Designing a minibinder against aq_1241

The target is the uncharacterized protein aq_1241 from Aquifex aeolicus.

Target sequence: MKWIFLLLSLLIYSCQELPKKYQTPEGKKILEKYKKQYVKGVVILDDKLKEKIPKGERYLIIAVMKEGSSRPVAVLRVKNPDFPYRFKITGKHKIVPEDFIEGKLMLTARISKEPTAGFKRGDLYGFAQAQAGDEDVKILINQVFEEKEK

Starting binder sequence: PSAKEVKKFMKKTIKKSKNPKKALNKFVKIISKLLDSSPGPAADYYEELFFFLVEIKFDIDDGDFDADDDQ

Predicted complex (target, then binder):
């Protein structure tokens, strides 16, 4: 019930701001941000790790983190990938639809036998920094995740 | 409530929904706000819930998530 009033508040706020924002240099920057809400690149597997790929069913999970965020803004999962793996991450892959893929990004790619979002012992992974709108990001998978024993 | 109890509740609610993706989107919105605004140990709790919802999203996207059509 109270959600209706919150939604009405957001709608009123949005209507009042949109025309002025789009008529200014700041408004142009916002429109460009919408246009650059994507990242393209390739995931490359380090030759030293080829023999460590899980046998059988395996997943490539690519997560996009915004600078300063504690969670991914977007995630792509691929079953039984071939490497090098070319990817395009767009708003379709966002977890929270209202989030923006914007600014400085950290991309994580990992290979796992589990289709889970969390890292597992033996997962192969790598990182890359990027900007929203980059089209030639290279993510080198060159590490093995090792969880300390409890 | 425990993370296990909340996960069970969220999954059951999404399964019974006429539109599982819409129900999922409501949960991810709530959990993401709580995760973003929570310190230390509370963040760990909401992070676990958030990643559970990501796993449900994967299942829905792959066509592996059955809607509950109970009888």

All structures and outcomes described here are predictions from a structural model, and none has been verified by measurement.

Round 1 tries F50V. The binder's Phe50, on its third helix, rests against the target's Arg71, Pro72 and Ile95. With F50V in place, the binder is predicted to fall far short of the running best, which is still the starting design. The model can no longer place it reliably on the target, probably because valine is too short to cover the surface that the ring spans. Phe50 stays.

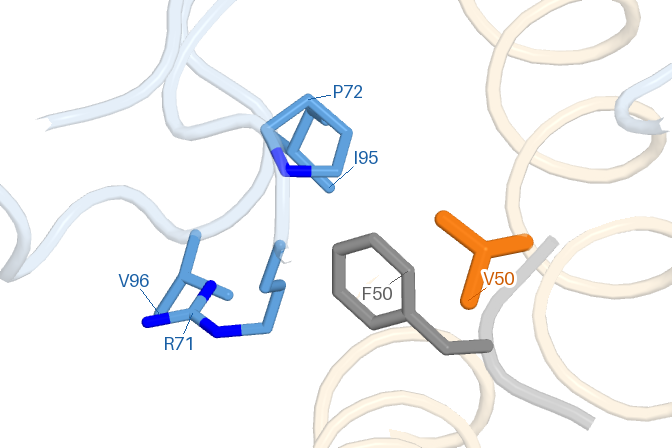
F50V, with the old side chain in gray, the new one in orange, and target residues Arg71, Pro72, Ile95 and Val96 in blue. In every panel, a dashed line is a polar contact in that particular model; a bond that most other predictions lack is treated as absent in the text.

Round 2 tries V28I on the binder's second helix, where Val28 meets the target's Ile95 and Val96. As a result of the substitution, predicted affinity is lost, and no dependable binding arrangement emerges. The fit may be close enough that an extra methyl group is awkward, at least with the rest of the binder unchanged. Val28 stays.

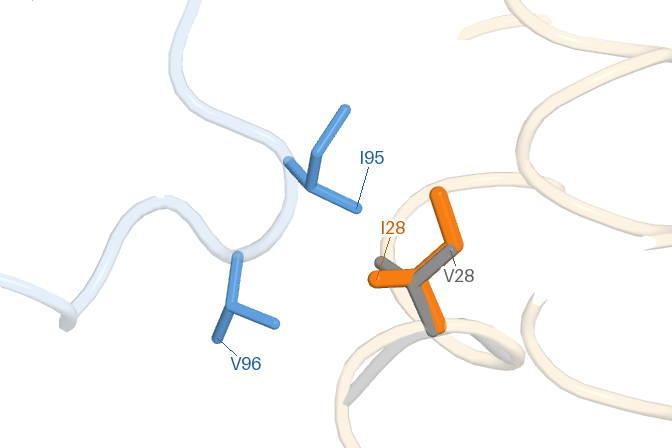
V28I beside target Ile95 and Val96, with the old binder overlaid on the new pose.

Round 3 tries N25D+E47R. Asn25, on the binder's second helix, touches target Pro97, while Glu47, on the third, only grazes target Ser70. Introduce the pair and what you get is an improvement in predicted binding. Asp25 keeps the proline contact, and Arg47 forms a hydrogen bond to the backbone of Ser70. That bond is a plausible contributor, though this round cannot separate the two substitutions. Both are carried forward.

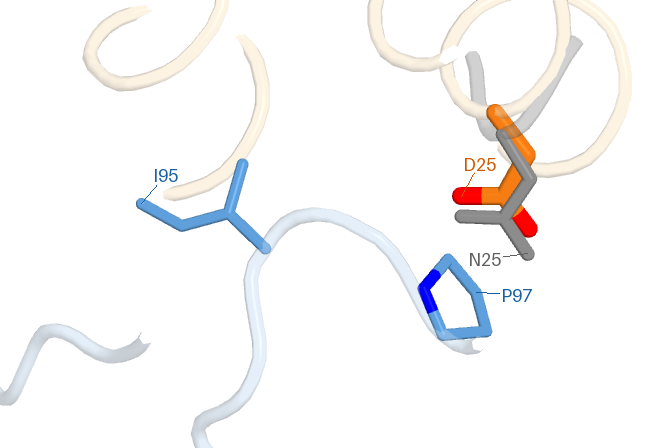
N25D beside target Ile95 and Pro97.

Round 4 tries F51W+V54F on the third helix. Binder Phe51 lies against target Pro72 and Ala117, and binder Val54 against target Val75 and Ile95. Of the two, the running best and this variant, the better predicted binder is the running best, by a wide margin. The variant finds no convincing placement. Enlarging two side chains a helical turn apart may overcrowd the interface, but either could be responsible. Neither is kept.

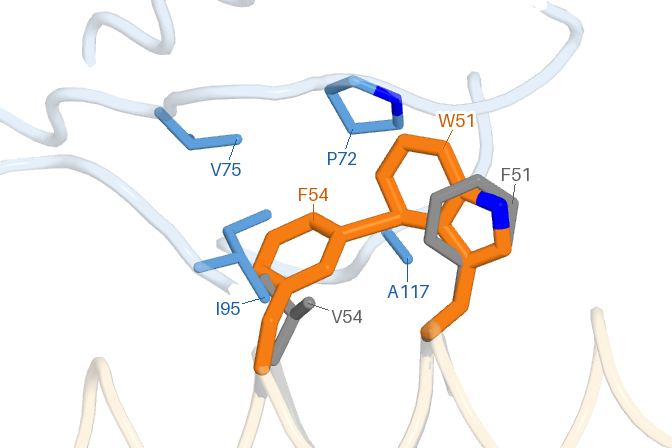
F51W+V54F with target Pro72, Val75, Ile95 and Ala117, the old binder overlaid on the new pose.

Round 5 tries V28I+R47Y. Binder Val28 touches target Ile95 and Val96, and binder Arg47 bonds to the backbone of target Ser70. Modelled binding by the variant resembles that of the running best, which stays. Ile28 touches only Ile95, and Tyr47 trades the hydrogen bond for contact with target Pro72 and Ala117. Binder Phe51 shifts from Pro72 to target Thr116, and binder Lys29 gains a salt bridge to target Glu98. These changes may offset the cost that V28I carries alone.

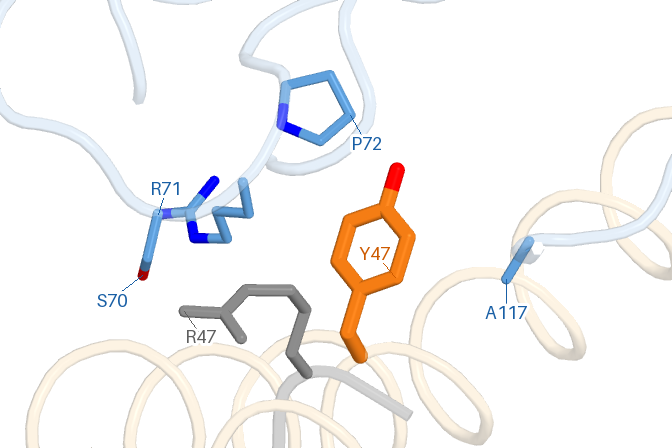
R47Y with target Ser70, Arg71, Pro72 and Ala117.

Round 6 tries L35Y+F50Y. Leu35, on the binder's second helix, leans on target Arg71, and binder Phe50 covers target Arg71, Pro72 and Ile95. The binder with both tyrosines is predicted to match the running best. The packing survives, Tyr35 hydrogen-bonds to the backbone of target Ser70, and Tyr50 bonds to Arg71 and the Pro72 backbone. Binder Pro1 and Phe9 also meet the target's N-terminal segment. The new bonds may only repay the cost of taking polar groups out of water. Neither substitution is kept.

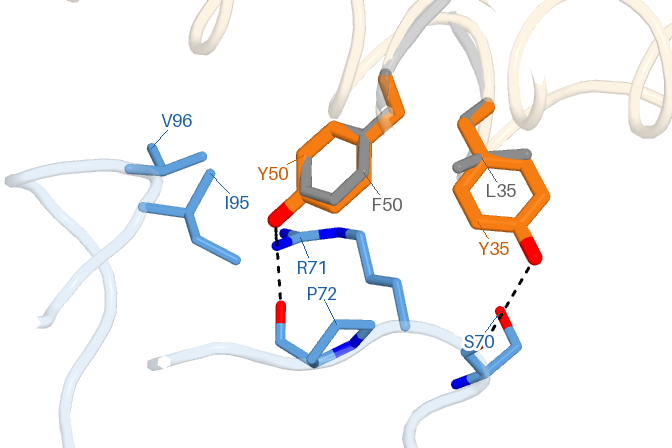
L35Y+F50Y with target Ser70, Arg71, Pro72 and Ile95, the old binder overlaid on the new pose.

Round 7 tries F51D, replacing the binder ring that touches target Pro72 and Ala117. With F51D in place, the binder appears in the model to slightly outbind the running best. Asp51 retains only the Ala117 contact, so the contacts do not explain the gain. The substitution is carried forward.

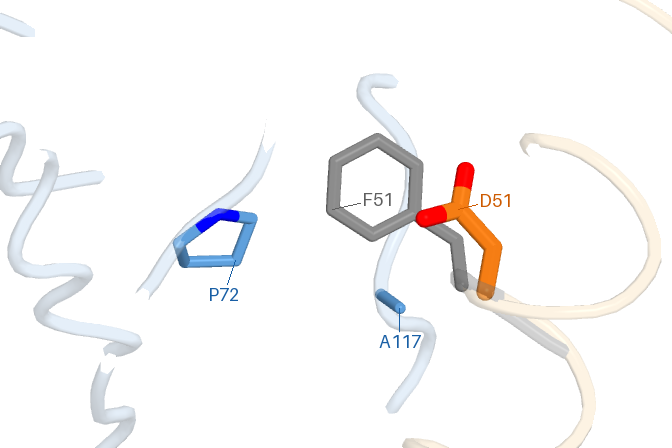
F51D beside target Pro72 and Ala117.

Round 8 tries D36W on the second helix, where binder Asp36 forms a salt bridge with target Arg71. As a result, a great deal of predicted affinity is lost, and the binder's position becomes uncertain. Tryptophan is bulky and has no charge to pair with arginine, and either property could account for the drop. Asp36 stays.

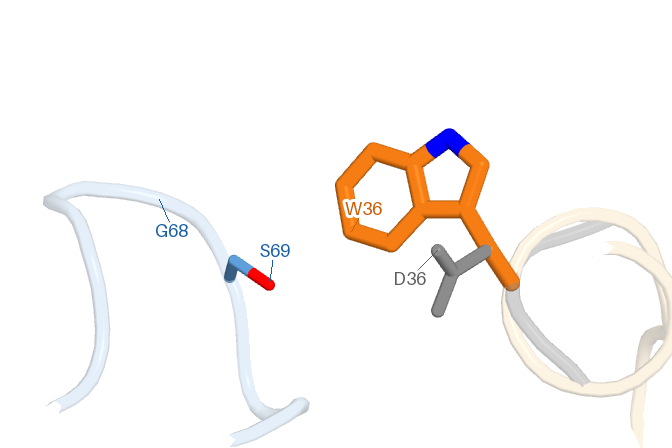
D36W with target Gly68 and Ser69, the old binder overlaid on the new pose.

Round 9 tries V54I. In the running best, binder Val54 sits against target Ile95 and Ala117. Introduce isoleucine and what you get is a slight improvement in computed binding. Ile54 keeps both partners, and binder Phe50 now reaches target Val96 as well. A little more hydrophobic volume probably makes the fit snugger. V54I joins the running best.

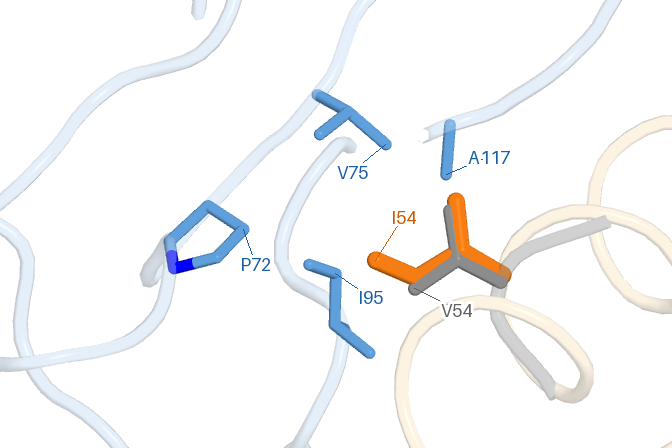
V54I among target Pro72, Val75, Ile95 and Ala117.

Round 10 tries F50Y alone, with binder Phe50 now touching target Arg71, Pro72, Ile95 and Val96. Between the running best and the variant, neither is predicted to be the better binder. Tyr50 again bonds to Arg71 and the Pro72 backbone and keeps the packing except at Val96, while binder Lys29 meets target Glu98. The aromatic ring seems to be what matters, with the hydroxyl adding little overall. Phe50 stays.

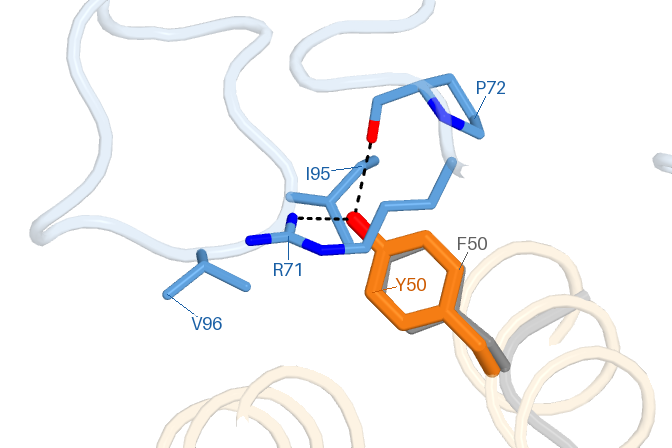
F50Y among target Arg71, Pro72, Ile95 and Val96.

Round 11 tries L35Q+F50D. Binder Leu35 and Phe50 both lie against target Arg71, and Phe50 also covers target Pro72, Ile95 and Val96. Predicted binding by the variant trails far behind that of the running best, with no trustworthy complex. Losing the ring could be enough, as F50V suggests, although the share due to Gln35 is unknown. Both substitutions are dropped.

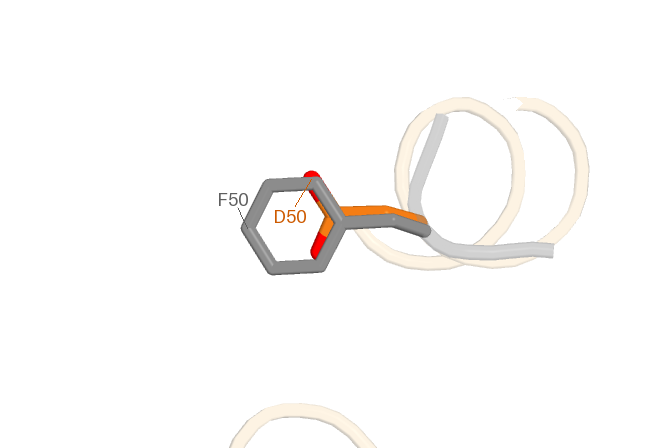
F50D, with the old binder overlaid on the new pose and no target residue drawn.

Round 12 tries L35K+D36Q. Both binder residues engage target Arg71, Leu35 through packing and Asp36 through a salt bridge. The binder with this pair is expected to greatly underperform the running best, and the model cannot settle on where it sits. Removing a negative charge and adding a positive one beside an arginine plausibly turns attraction into repulsion. Neither is kept.

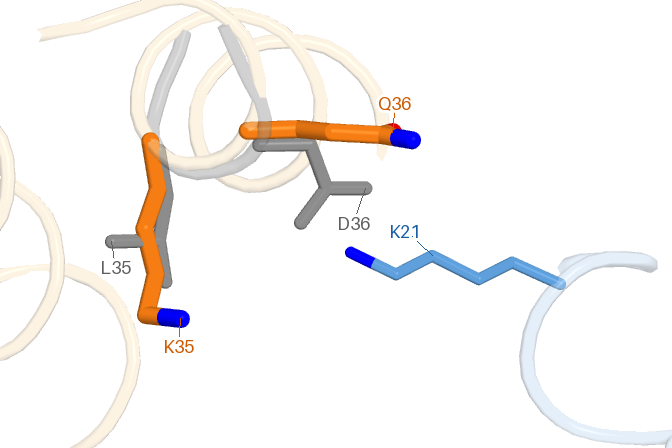
L35K+D36Q with target Lys21, the old binder overlaid on the new pose.

Round 13 tries D51L, where binder Asp51 touches target Ala117. With leucine in place, the modelled binder probably underperforms the running best. Leu51 still touches Ala117, but binder Asp25 leaves target Pro97 and binder Arg47 loses its bond to target Ser70. New contacts, from binder Lys29 to target Phe5 and Glu98 and from binder Ile54 to target Pro72, apparently do not compensate. Hydrophobicity alone seems insufficient at this position, and Asp51 stays.

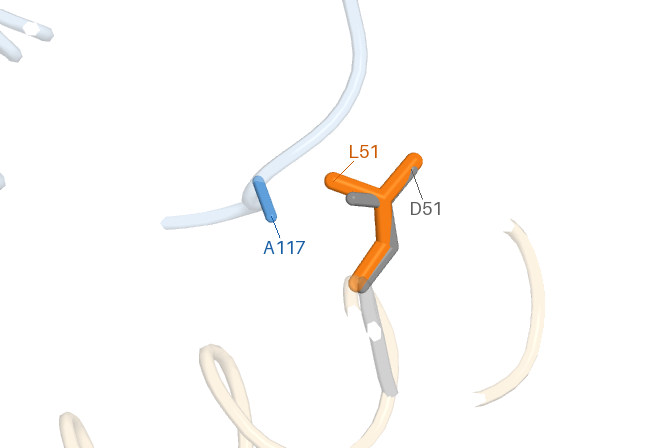
D51L beside target Ala117, with the old binder overlaid on the new pose.

Round 14 tries R47T, at the binder arginine that bonds to the backbone of target Ser70. As a result, a little predicted affinity is lost. Thr47 makes no lasting contact, although binder Lys29, Ile54 and Phe58 pick up target Glu98, Pro72 and Pro115, respectively. Threonine is probably too short to reach the target loop, and the small penalty suggests a supporting role for this position. Arg47 stays.

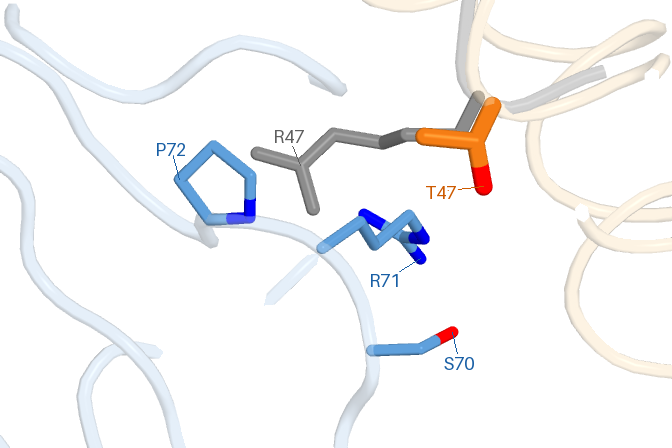
R47T near target Ser70, Arg71 and Pro72.

Round 15 tries L35Y+D62Y. Binder Leu35 touches target Arg71, and Asp62, on the binder's third helix, forms a salt bridge with target Arg77. Introduce both tyrosines and what you get is no real shift in predicted binding. Tyr35 adds packing and hydrogen bonding with target Ser70, while Tyr62 lies along Arg77 and bonds to its backbone. Binder Pro1 meets the target's N-terminus, and binder Phe50 loses target Val96. The gains may simply balance the losses, including the salt bridge. The running best is unchanged.

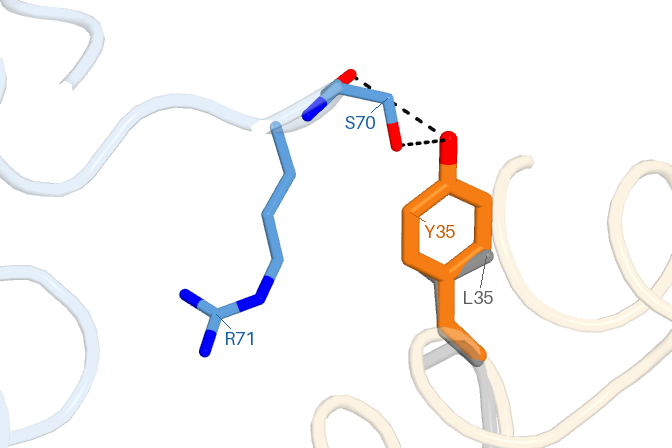
L35Y beside target Ser70 and Arg71, with the old binder overlaid on the new pose.

Round 16 tries V28W, at the binder valine facing target Ile95 and Val96. Of the two designs, the running best is by far the better predicted binder. The variant has no well-defined bound position, most likely because an indole ring cannot fit a space suited to valine. Val28 stays.

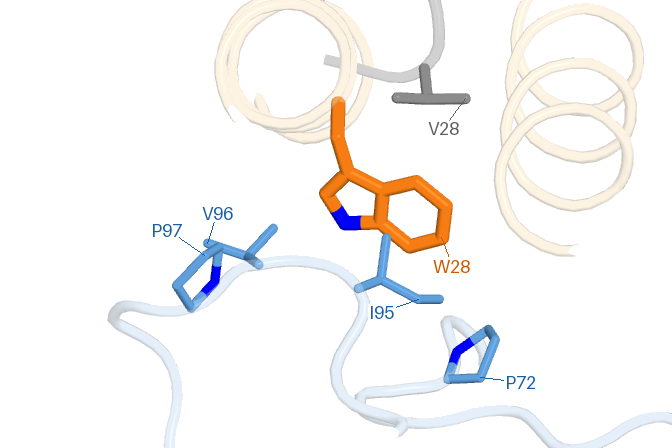
V28W with target Pro72, Ile95, Val96 and Pro97.

Round 17 tries D51W+E55F on the third helix. Binder Asp51 touches target Ala117, while binder Glu55 rests on target Thr116 and bonds to the Ala117 backbone. Predicted binding by the variant surpasses that of the running best. Trp51 spreads across target Ile61, Pro72, Val75 and Ala117, and Phe55 covers target Ile61, Pro115 and Thr116. Binder Phe58 gains target Leu76, while binder Ile54 gives up Ala117. Burying this largely nonpolar surface probably outweighs the lost hydrogen bond. Tryptophan can evidently fit here, which hints that the trouble in round 4 involves its neighbors. Both substitutions are carried forward.

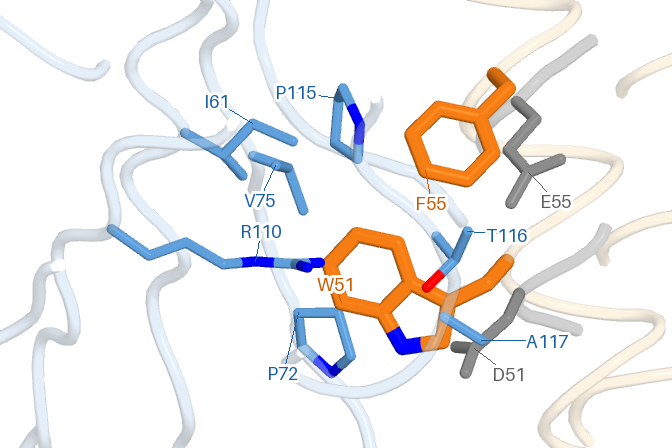
D51W+E55F among target Ile61, Pro72, Val75, Arg110, Pro115, Thr116 and Ala117.

Round 18 tries W51D, keeping Phe55 while removing the binder indole that touches target Ile61, Pro72, Val75 and Ala117. The binder with W51D is predicted to underperform the running best. Asp51 holds no consistent contact, and binder Ile54, Phe55 and Phe58 lose target Val75, Pro115 and Leu76, respectively, though Phe58 gains target Thr116. This isolates a contribution from Trp51 when Phe55 is present, probably through both its own packing and the seating of its neighbors. Trp51 stays.

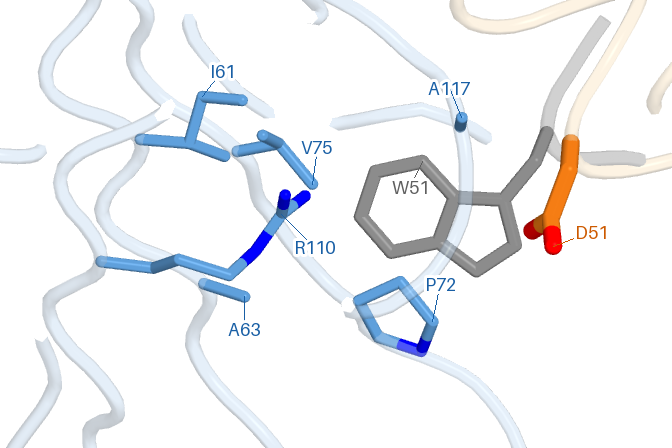
W51D among target Ile61, Ala63, Pro72, Val75, Arg110 and Ala117.

Round 19 tries R47Q+D62Y. Binder Arg47 now only brushes target Ser70, and binder Asp62 pairs with target Arg77. With both substitutions in place, the binder appears in the model to fall far below the running best. Gln47 bonds to the Ser70 backbone, and Tyr62 touches target Arg77 and Lys79, bonding to the latter's backbone. However, the salt bridges to Arg77 from binder Asp59 and Asp62 both disappear, and binder Lys57 leaves target Ile95. Lost charge pairing may contribute, but D62Y is tolerated in round 15, so the cost seems to depend on the surrounding sequence or on R47Q. Neither is kept.

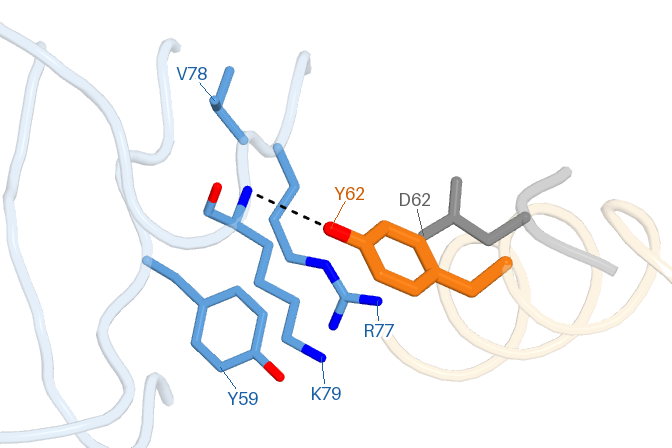
D62Y with target Tyr59, Arg77, Val78 and Lys79.

The best design overall comes from round 17. It differs from the start by N25D+E47R+F51W+V54I+E55F and is predicted to bind far better, with a confidently modelled interface.

Final binder sequence: PSAKEVKKFMKKTIKKSKNPKKALDKFVKIISKLLDSSPGPAADYYRELFWFLIFIKFDIDDGDFDADDDQ

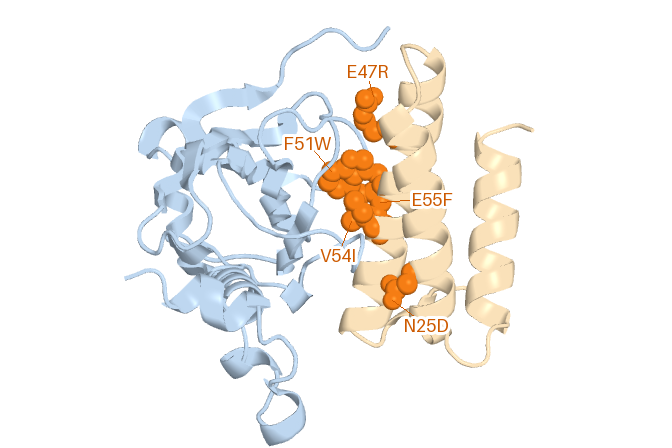
The whole final complex, with the target in pale blue, the binder in pale orange and the side chains that differ from the start as orange spheres.

For this target, the predictions favor a hydrophobic, largely aromatic face on the binder's third helix. Position 50 needs a ring, phenylalanine or tyrosine, against target Arg71, Pro72 and Ile95. Binder Trp51 and Phe55 together cover the surface around target Ile61 and the loop from Pro115 to Ala117, and isoleucine has a slight edge over valine at binder position 54. Binder Lys57 and Phe58 extend this face over target Ile95 and Val75 to Arg77, though neither is tested by substitution. On the second helix, a compact valine at position 28 suits target Ile95 and Val96.

Around that core, the predictions favor acidic partners for the target's arginines: binder Asp36 for Arg71, with leucine or tyrosine alongside at position 35, and, less certainly, binder Asp59 and Asp62 for Arg77. Arginine is modestly preferred to threonine at binder position 47. The changes to avoid are a small side chain at 50, a bulky one at 28, loss of the acid at 36, and tryptophan at 51 combined with phenylalanine at 54. Extra hydrogen bonds from tyrosines bring no predicted gain in any variant tried.